Fitting a nanobody to a HicB-like antitoxin domain

The surface this nanobody covers is made of one face of a helix and the loops around it. It offers a largely hydrophobic patch of valine, proline, methionine and leucine, bordered by basic side chains and exposed backbone. The target is a HicB-like antitoxin domain-containing protein from Methylomicrobium. All structures and binding effects here come from prediction, and none from a laboratory experiment.

Target sequence: MRYLAIIEPAHNGFTAYSPDLPVCSVNSLTEEKAAEALKEALKRHIKKMKQGGLETPQSYCKTTVIEITF

Starting nanobody, the binder: QVQLQESGGGLVQTGGSLRLSCKASGRTFSINLMAWSRQAPGKQREFVASILVRSGHTYYSGSVKGRFTVSRDNAKETVYLQMNDLKPEDSAVYYCAAVGIEYYGGESDLSIYWGRGTQVTVSS

A model of the two together, with the target as the first chain:
């Protein structure tokens, strides 16, 4: 199971979330720690949803690079 | 605090259609995902369909894909389930669910809110 992760700079660290399942965001001092924290948070939340009788969406988000010329 | 109220259930013949509604009230701005599950007598509650509130992306169980459509009216805080080509095995109490997010000290926590359910009965 794979989800896209977005890691953004924030005050004194980084924020991470997944647009495929935007049910949480996390903050950490480094990009690596933010990605690790997001992974653990998503595992916990997916487990809670499944125990409640819900399924999570499959990953559907894609990335691309758009060049803008003026 | 989120409250959910389903409506639209009833009796329908095989091959027929029904549309369920679920209105959310209370602190609805925290809801990120809304879903439908169902439970037949003597069986476990099973997932039917979900929709992400922000993107509108939908997800379906294999048993209903192609026959059911989940949608949401953000202005009315209402999620719908259009059920077409209904079969006797679709008979169940249908429950609406909402998934909300709460933050605690830089960590998030997930809450699941459930409606009371609406009965759908599909006759042969």
């Amino acid at each position: 199971m794979r989800y896209l992760a977005i890691i953004e700079p924030a005050h004194n660290g980084f924020t991470a979330y997944s647009p495929d399942l935007p049910v949480c965001s996390v903050n950490s001092l480094t990009e690596e720690k933010a990605a690790e924290a997001l992974k653990e948070a998503l595992k916990r939340h997916i487990k809670k949803m499944k125990q409640g009788g819900l399924e999570t969406p499959q990953s559907y988000c894609k990335t691309t690079v758009i060049e803008i010329t003026f | 605090q989120v409250q959910l109220q389903e409506s639209g259930g009833g009796l329908v013949q095989t091959g027929g259609s029904l549309r369920l509604s679920c209105k959310a009230s209370g602190r609805t701005f925290s809801i990120n995902l809304m879903a439908w599950s169902r439970q037949a007598p003597g069986k476990q509650r099973e997932f039917v369909a979900s929709i992400l509130v922000r993107s509108g992306h939908t997800y379906y169980s294999g048993s209903v894909k192609g026959r059911f459509t989940v949608s949401r009216d953000n202005a009315k805080e209402t999620v719908y389930l259009q059920m077409n080509d209904l079969k006797p095995e679709d008979s169940a109490v249908y429950y609406c669910a909402a998934v909300g997010i709460e933050y605690y000290g830089g960590e998030s926590d997930l809450s699941i809110y459930w409606g009371r359910g609406t009965q759908v009965t599909v006759s042969s």

Residues are numbered sequentially along each chain, not by an antibody scheme. Each candidate makes a substitution in the incumbent, the best binder so far, and is judged against it.

The first candidate is p.Gly106Asp, at a CDR3 glycine that only grazes the target's Asn27. It is predicted to leave the binder about as sticky as before. The aspartate finds no lasting partner, suggesting that this position contributes little. The starting design remains the incumbent.

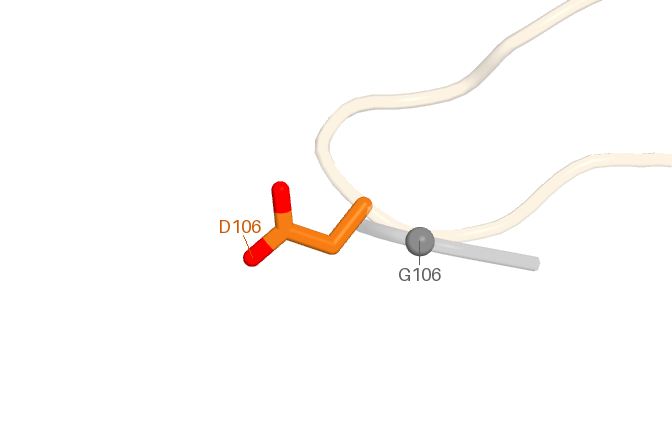
Close-up of p.Gly106Asp with the old binder laid onto the new pose, old side chain gray and new orange; target residues would be blue, but none is close enough to draw. The close-ups each come from a single predicted structure, whose polar contacts are dashed; the text counts only contacts that most of the models share.

In CDR1, p.Asn32Arg replaces a residue in faint contact with the target's Pro22 and Val23. Predicted affinity stands above the incumbent's, and Arg32 is carried forward. The arginine rests against Val23, probably using its long aliphatic stem. Elsewhere, binder Tyr103 gains a hydrogen bond to the backbone of target Ser25, and the backbone of binder Ser108 gains one to target Arg44. Although some other contacts lapse, the benefit may come partly from a better-seated CDR3.

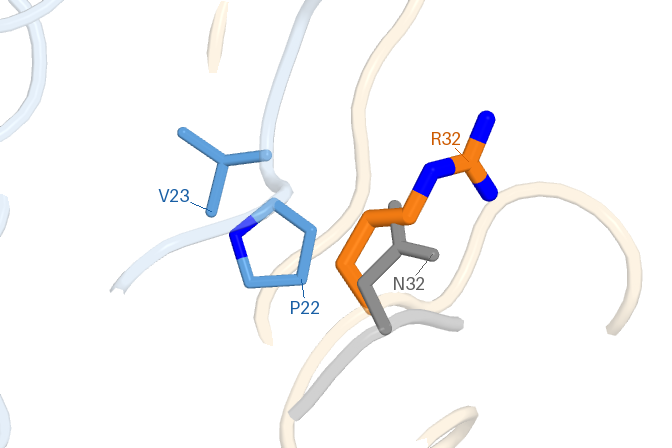
The p.Asn32Arg site with target Pro22 and Val23.

Next, p.Tyr103His changes the CDR3 tyrosine that bonds to the target's Ser25 backbone. The computed effect on binding is unfavorable, so the tyrosine stays. Histidine makes no steady contact, perhaps because it lacks the reach, and binder Ser108 loses its hydrogen bonds to target Arg44 and His45.

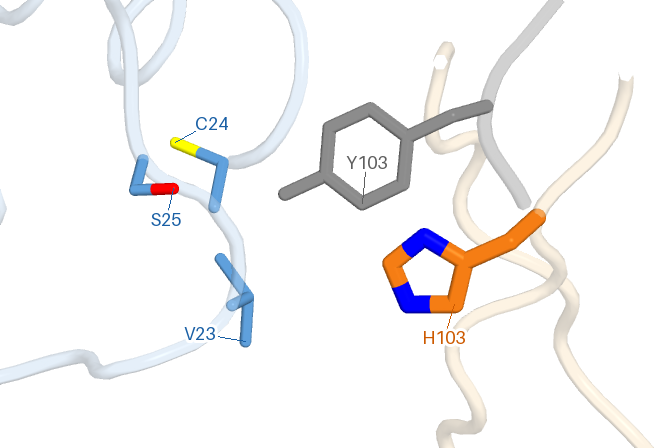
The p.Tyr103His site with target Val23, Cys24 and Ser25.

With p.Asp109Tyr, an aromatic ring replaces a CDR3 aspartate that forms a salt bridge with target Lys48. The modeled complex suggests essentially unchanged binding, and the incumbent stands. The tyrosine merely brushes target His45. The bridge seems dispensable, as exposed ion pairs often are when water competes for both charges.

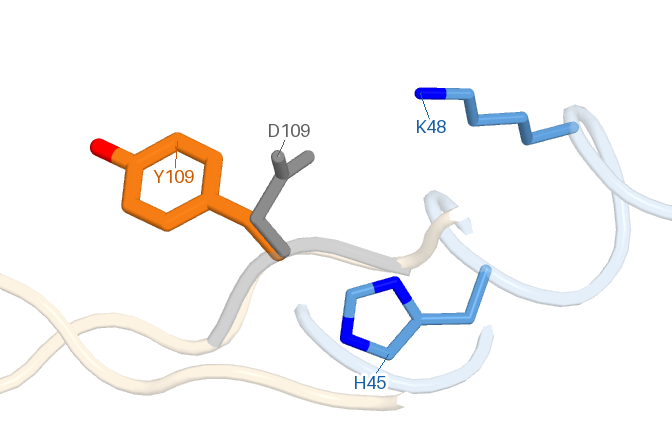
The p.Asp109Tyr site with target His45 and Lys48.

The substitution p.Arg32Asp reverses the charge of the binder residue lying against target Val23. If the binder acquires it, the complex is expected to be less stable, so Arg32 is retained. Aspartate still touches Val23, but the binder's Tyr103 and Ser108 lose the hydrogen bonds that arrived with arginine. Touching the valine is apparently not enough; length or charge may matter too.

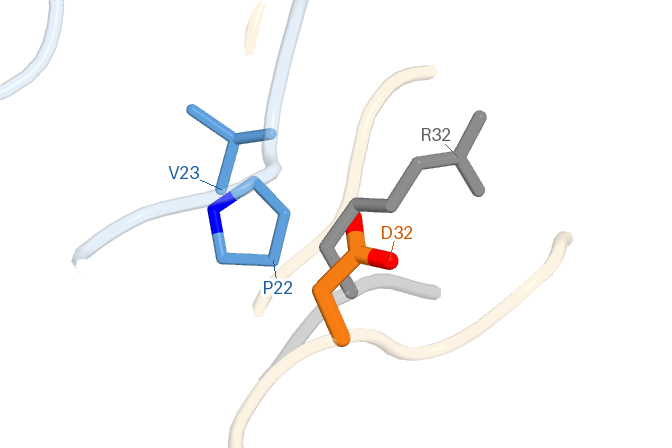
The p.Arg32Asp site with target Pro22 and Val23.

In CDR3, p.Ile101Leu swaps another of target Val23's partners for its isomer. This makes the modeled binder less sticky, and the candidate is dropped. Leucine reaches both Val23 and Cys24, yet binder Tyr103 loses its bond to target Ser25, and binder Ser108 its bonds to target Arg44 and His45. Isoleucine's branch close to the backbone may help hold the loop in shape.

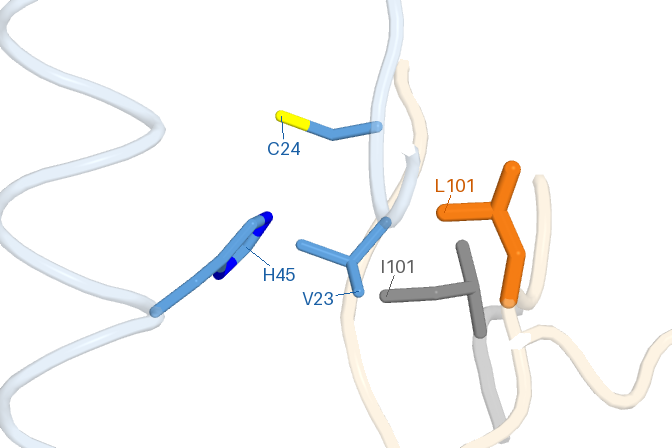
The p.Ile101Leu site with target Val23, Cys24 and His45.

At the same position, p.Ile101Arg puts a long, charged side chain where isoleucine meets Val23. Predicted affinity falls far below the incumbent's, and Ile101 stays. The arginine hydrogen-bonds to target Ser25 instead, while binder Tyr103 loses its bond there and binder Arg32 shifts from Val23 to Pro22. New contacts appear, but they seem a poor exchange for a compact hydrophobic fit.

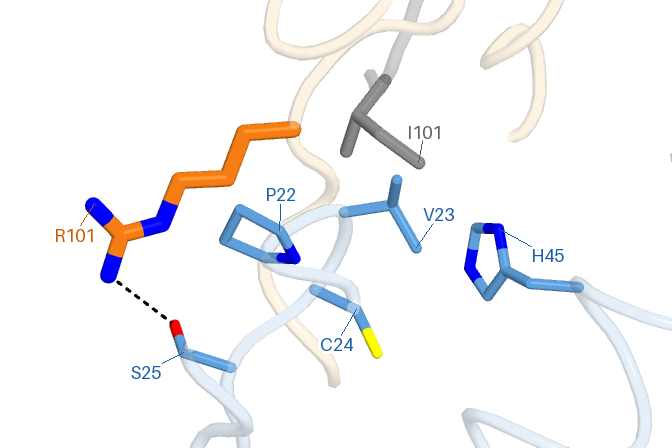
The p.Ile101Arg site with target Pro22, Val23, Cys24, Ser25 and His45.

The candidate p.Asp109Glu lengthens the acid paired with target Lys48 by one carbon. The prediction shows no real effect on binding, and Asp109 is kept. Glutamate fails to preserve the salt bridge and only skims target His45. As with tyrosine, losing the ion pair appears to cost little.

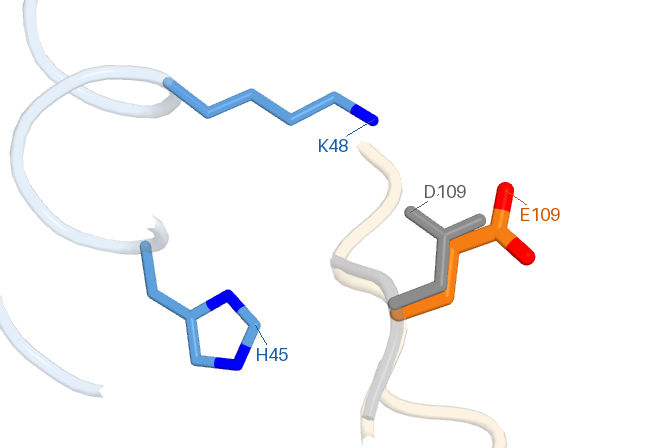
The p.Asp109Glu site with target His45 and Lys48.

Next door, p.Leu110Val shortens a CDR3 leucine that sits against His45, Lys48 and Met49 on the target helix and bonds to Lys48 through its backbone. The modeled complex points to looser binding, so leucine remains. Valine keeps that bond and picks up Val23 but no longer reaches Met49, and the hydrogen bonds from binder Tyr103 and Ser108 disappear. Leucine's length probably sets how the loop rests on the helix.

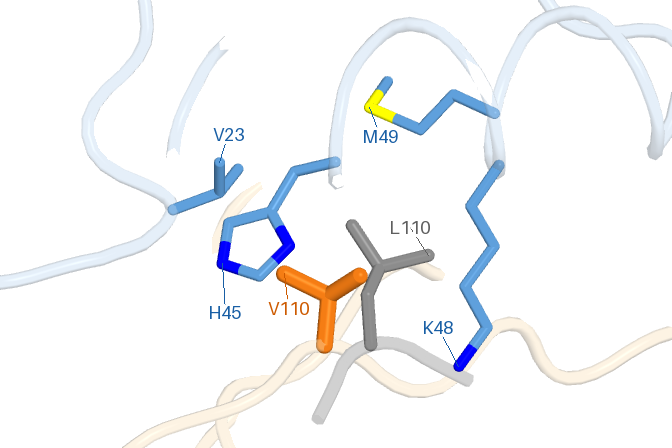
The p.Leu110Val site with target Val23, His45, Lys48 and Met49.

With p.Ser108Arg, the change falls on the CDR3 serine that hydrogen-bonds to target Arg44 and His45. The resulting complex is expected to be less stable, and the incumbent holds. Arginine gives up both bonds for one to target Ser25, which binder Tyr103 releases. A large cation is plausibly a poor neighbor for this basic stretch of helix.

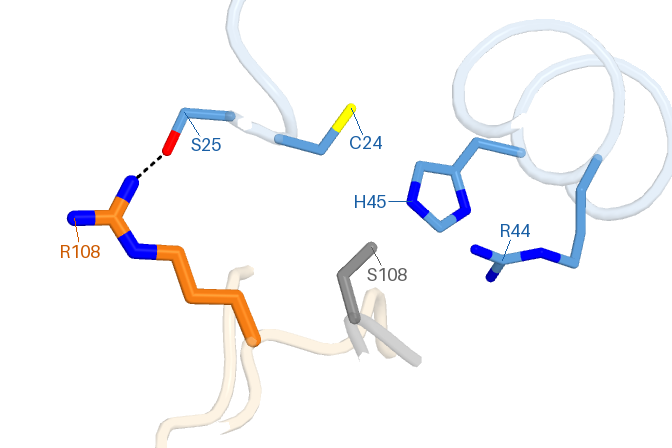
The p.Ser108Arg site with target Cys24, Ser25, Arg44 and His45.

At the end of CDR1, p.Ala35Leu enlarges an alanine that lies just within reach of target Leu54. The binder is predicted to become far less sticky, and Ala35 stays. No reliable binding arrangement emerges, so there are no new contacts to interpret. One possibility is that leucine crowds the space Leu54 needs.

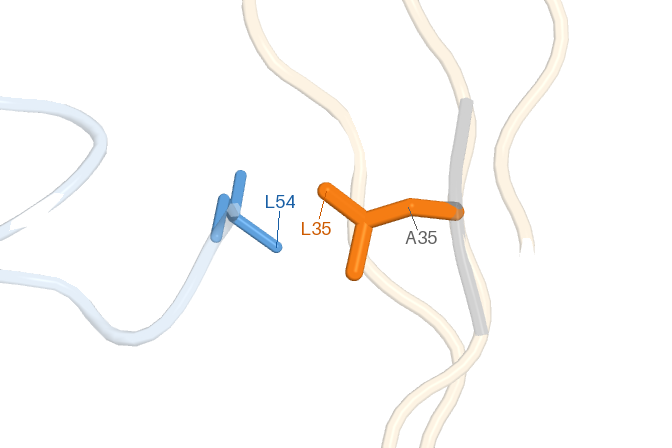
The p.Ala35Leu variant laid onto the earlier design's pose, with target Leu54.

In CDR3, p.Ile112Val trims one carbon from a side chain touching target Met49 and Leu54. Computed affinity stands below the incumbent's, so Ile112 is kept. Valine holds Leu54 but loses Met49, which binder Val99 now meets, and binder Tyr59 parts from target Glu55. The smaller residue likely fills this hydrophobic spot less well.

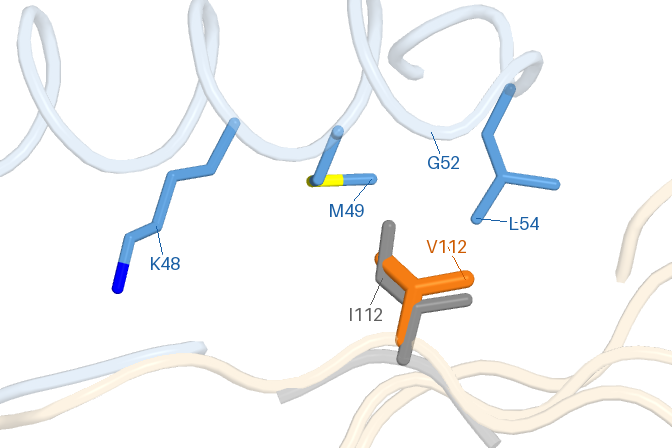
The p.Ile112Val site with target Lys48, Met49, Gly52 and Leu54.

In CDR2, p.Leu52Ile moves the branch of a side chain nestled against target Pro22 and Tyr60. The predicted effect is favorable, and this candidate becomes the incumbent. Isoleucine keeps both partners, while binder Arg54 gains contact with Pro22 and binder Tyr103 with target Cys24. Its own contacts do not explain the gain, which may reflect a subtle settling of the surrounding loops.

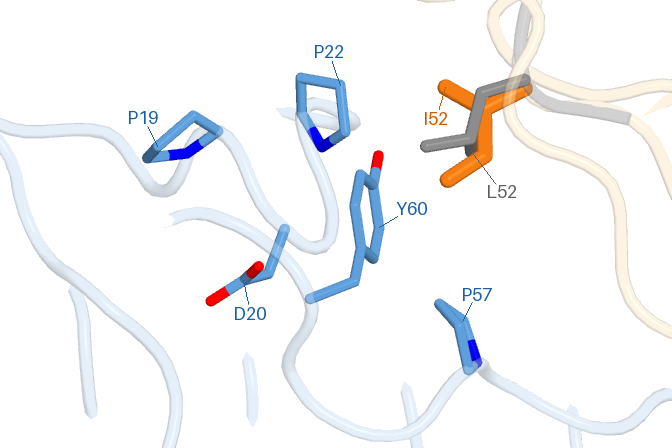
The p.Leu52Ile site with target Pro19, Asp20, Pro22, Pro57 and Tyr60.

Then p.Arg32Tyr places a ring where the binder's arginine meets target Val23. The modeled complex indicates much looser binding, and the substitution is discarded. Tyrosine lies against target Leu21 and Pro22 instead, and binder Ile52 and Arg54 both lose Pro22. The rigid ring seems to displace CDR2 from the proline.

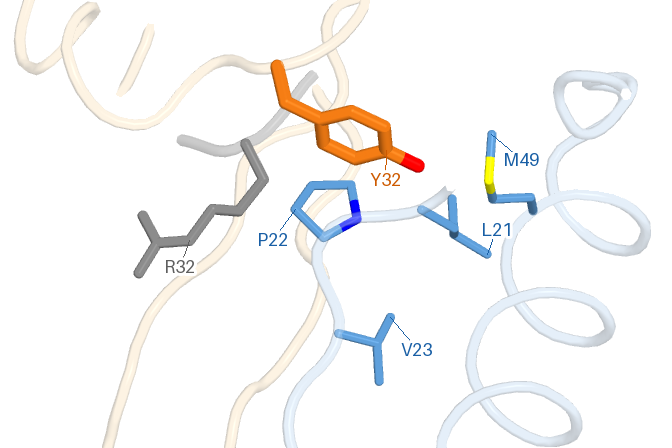
The p.Arg32Tyr site with target Leu21, Pro22, Val23 and Met49.

In CDR1, p.Leu33Ile reshapes a leucine that, in the incumbent, touches target Met49. With this substitution the complex is expected to be more stable, and Ile33 is carried forward. Isoleucine keeps Met49 and adds Val23. It probably helps by spanning hydrophobic residues of the target's helix and loop at once.

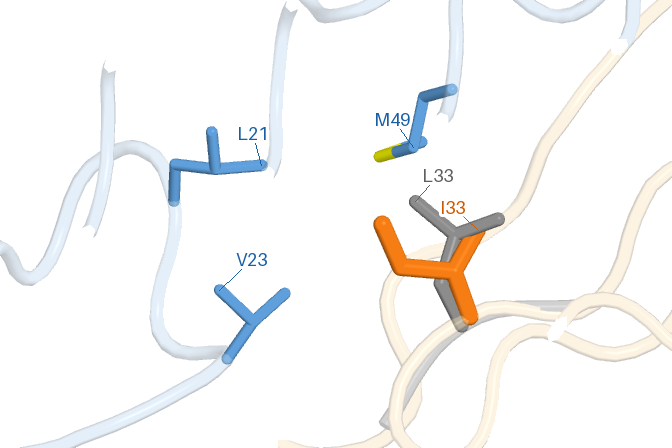
The p.Leu33Ile site with target Leu21, Val23 and Met49.

The substitution p.Arg32Asp returns, now alongside Ile33 and Ile52, again replacing the arginine on target Val23. It renders the binder less sticky in the prediction, so Arg32 stays. Aspartate keeps Val23, but binder Tyr103 loses target Cys24 and Ser25, and binder Glu107 loses a salt bridge to target Arg44. In both backgrounds, position 32 appears to influence how CDR3 sits.

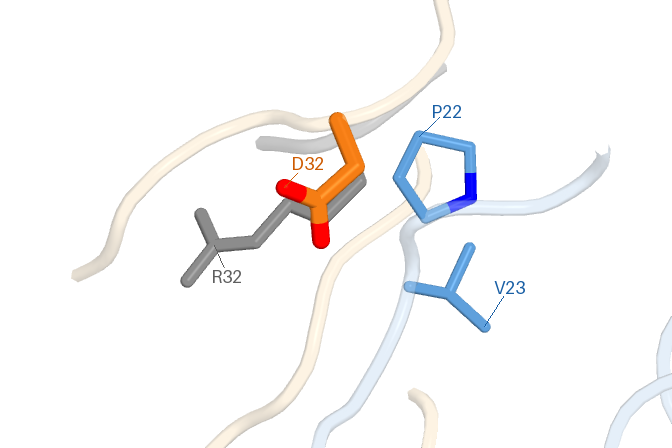
The p.Arg32Asp site in the updated binder, with target Pro22 and Val23.

The best design overall is p.Asn32Arg/p.Leu33Ile/p.Leu52Ile. It is predicted to bind far better than the starting nanobody, and its interface is modeled with confidence.

Final sequence: QVQLQESGGGLVQTGGSLRLSCKASGRTFSIRIMAWSRQAPGKQREFVASIIVRSGHTYYSGSVKGRFTVSRDNAKETVYLQMNDLKPEDSAVYYCAAVGIEYYGGESDLSIYWGRGTQVTVSS

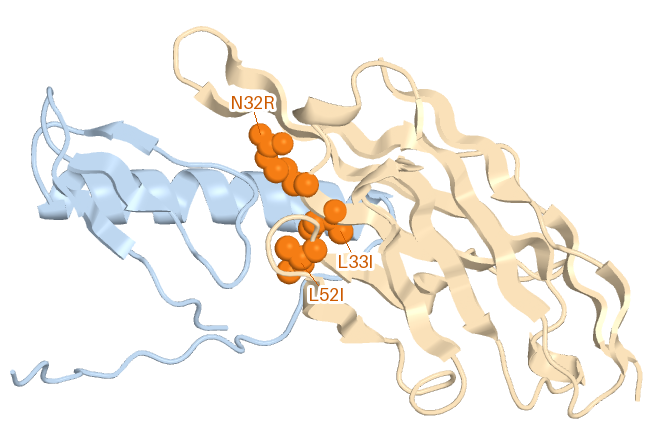
The whole final complex, with the target pale blue, the binder pale orange and the side chains that differ from the start as orange spheres.

For this target, the predictions favor closely fitted aliphatic side chains at the center. Binder Ile33 and Ile101 cover target Val23, Ile52 meets Pro22 and Tyr60, Leu110 lies along the helix, and Ile112 rests on Leu54. Shape counts, since isoleucine outperforms leucine at positions 33, 52 and 101. Binder Phe47, Ala97 and Trp114 also contact Leu54, though their importance is untested.

Around that center, the predictions favor a long, flexible arginine at binder position 32, a tyrosine at 103 to reach the target's Ser25 backbone, and a small serine at 108 beside target Arg44 and His45. Binder positions 106 and 109 tolerate the changes tried. They argue against shortening binder residues 110 and 112 and against aspartate at 32, and most strongly against leucine at 35, arginine at 101 and tyrosine at 32.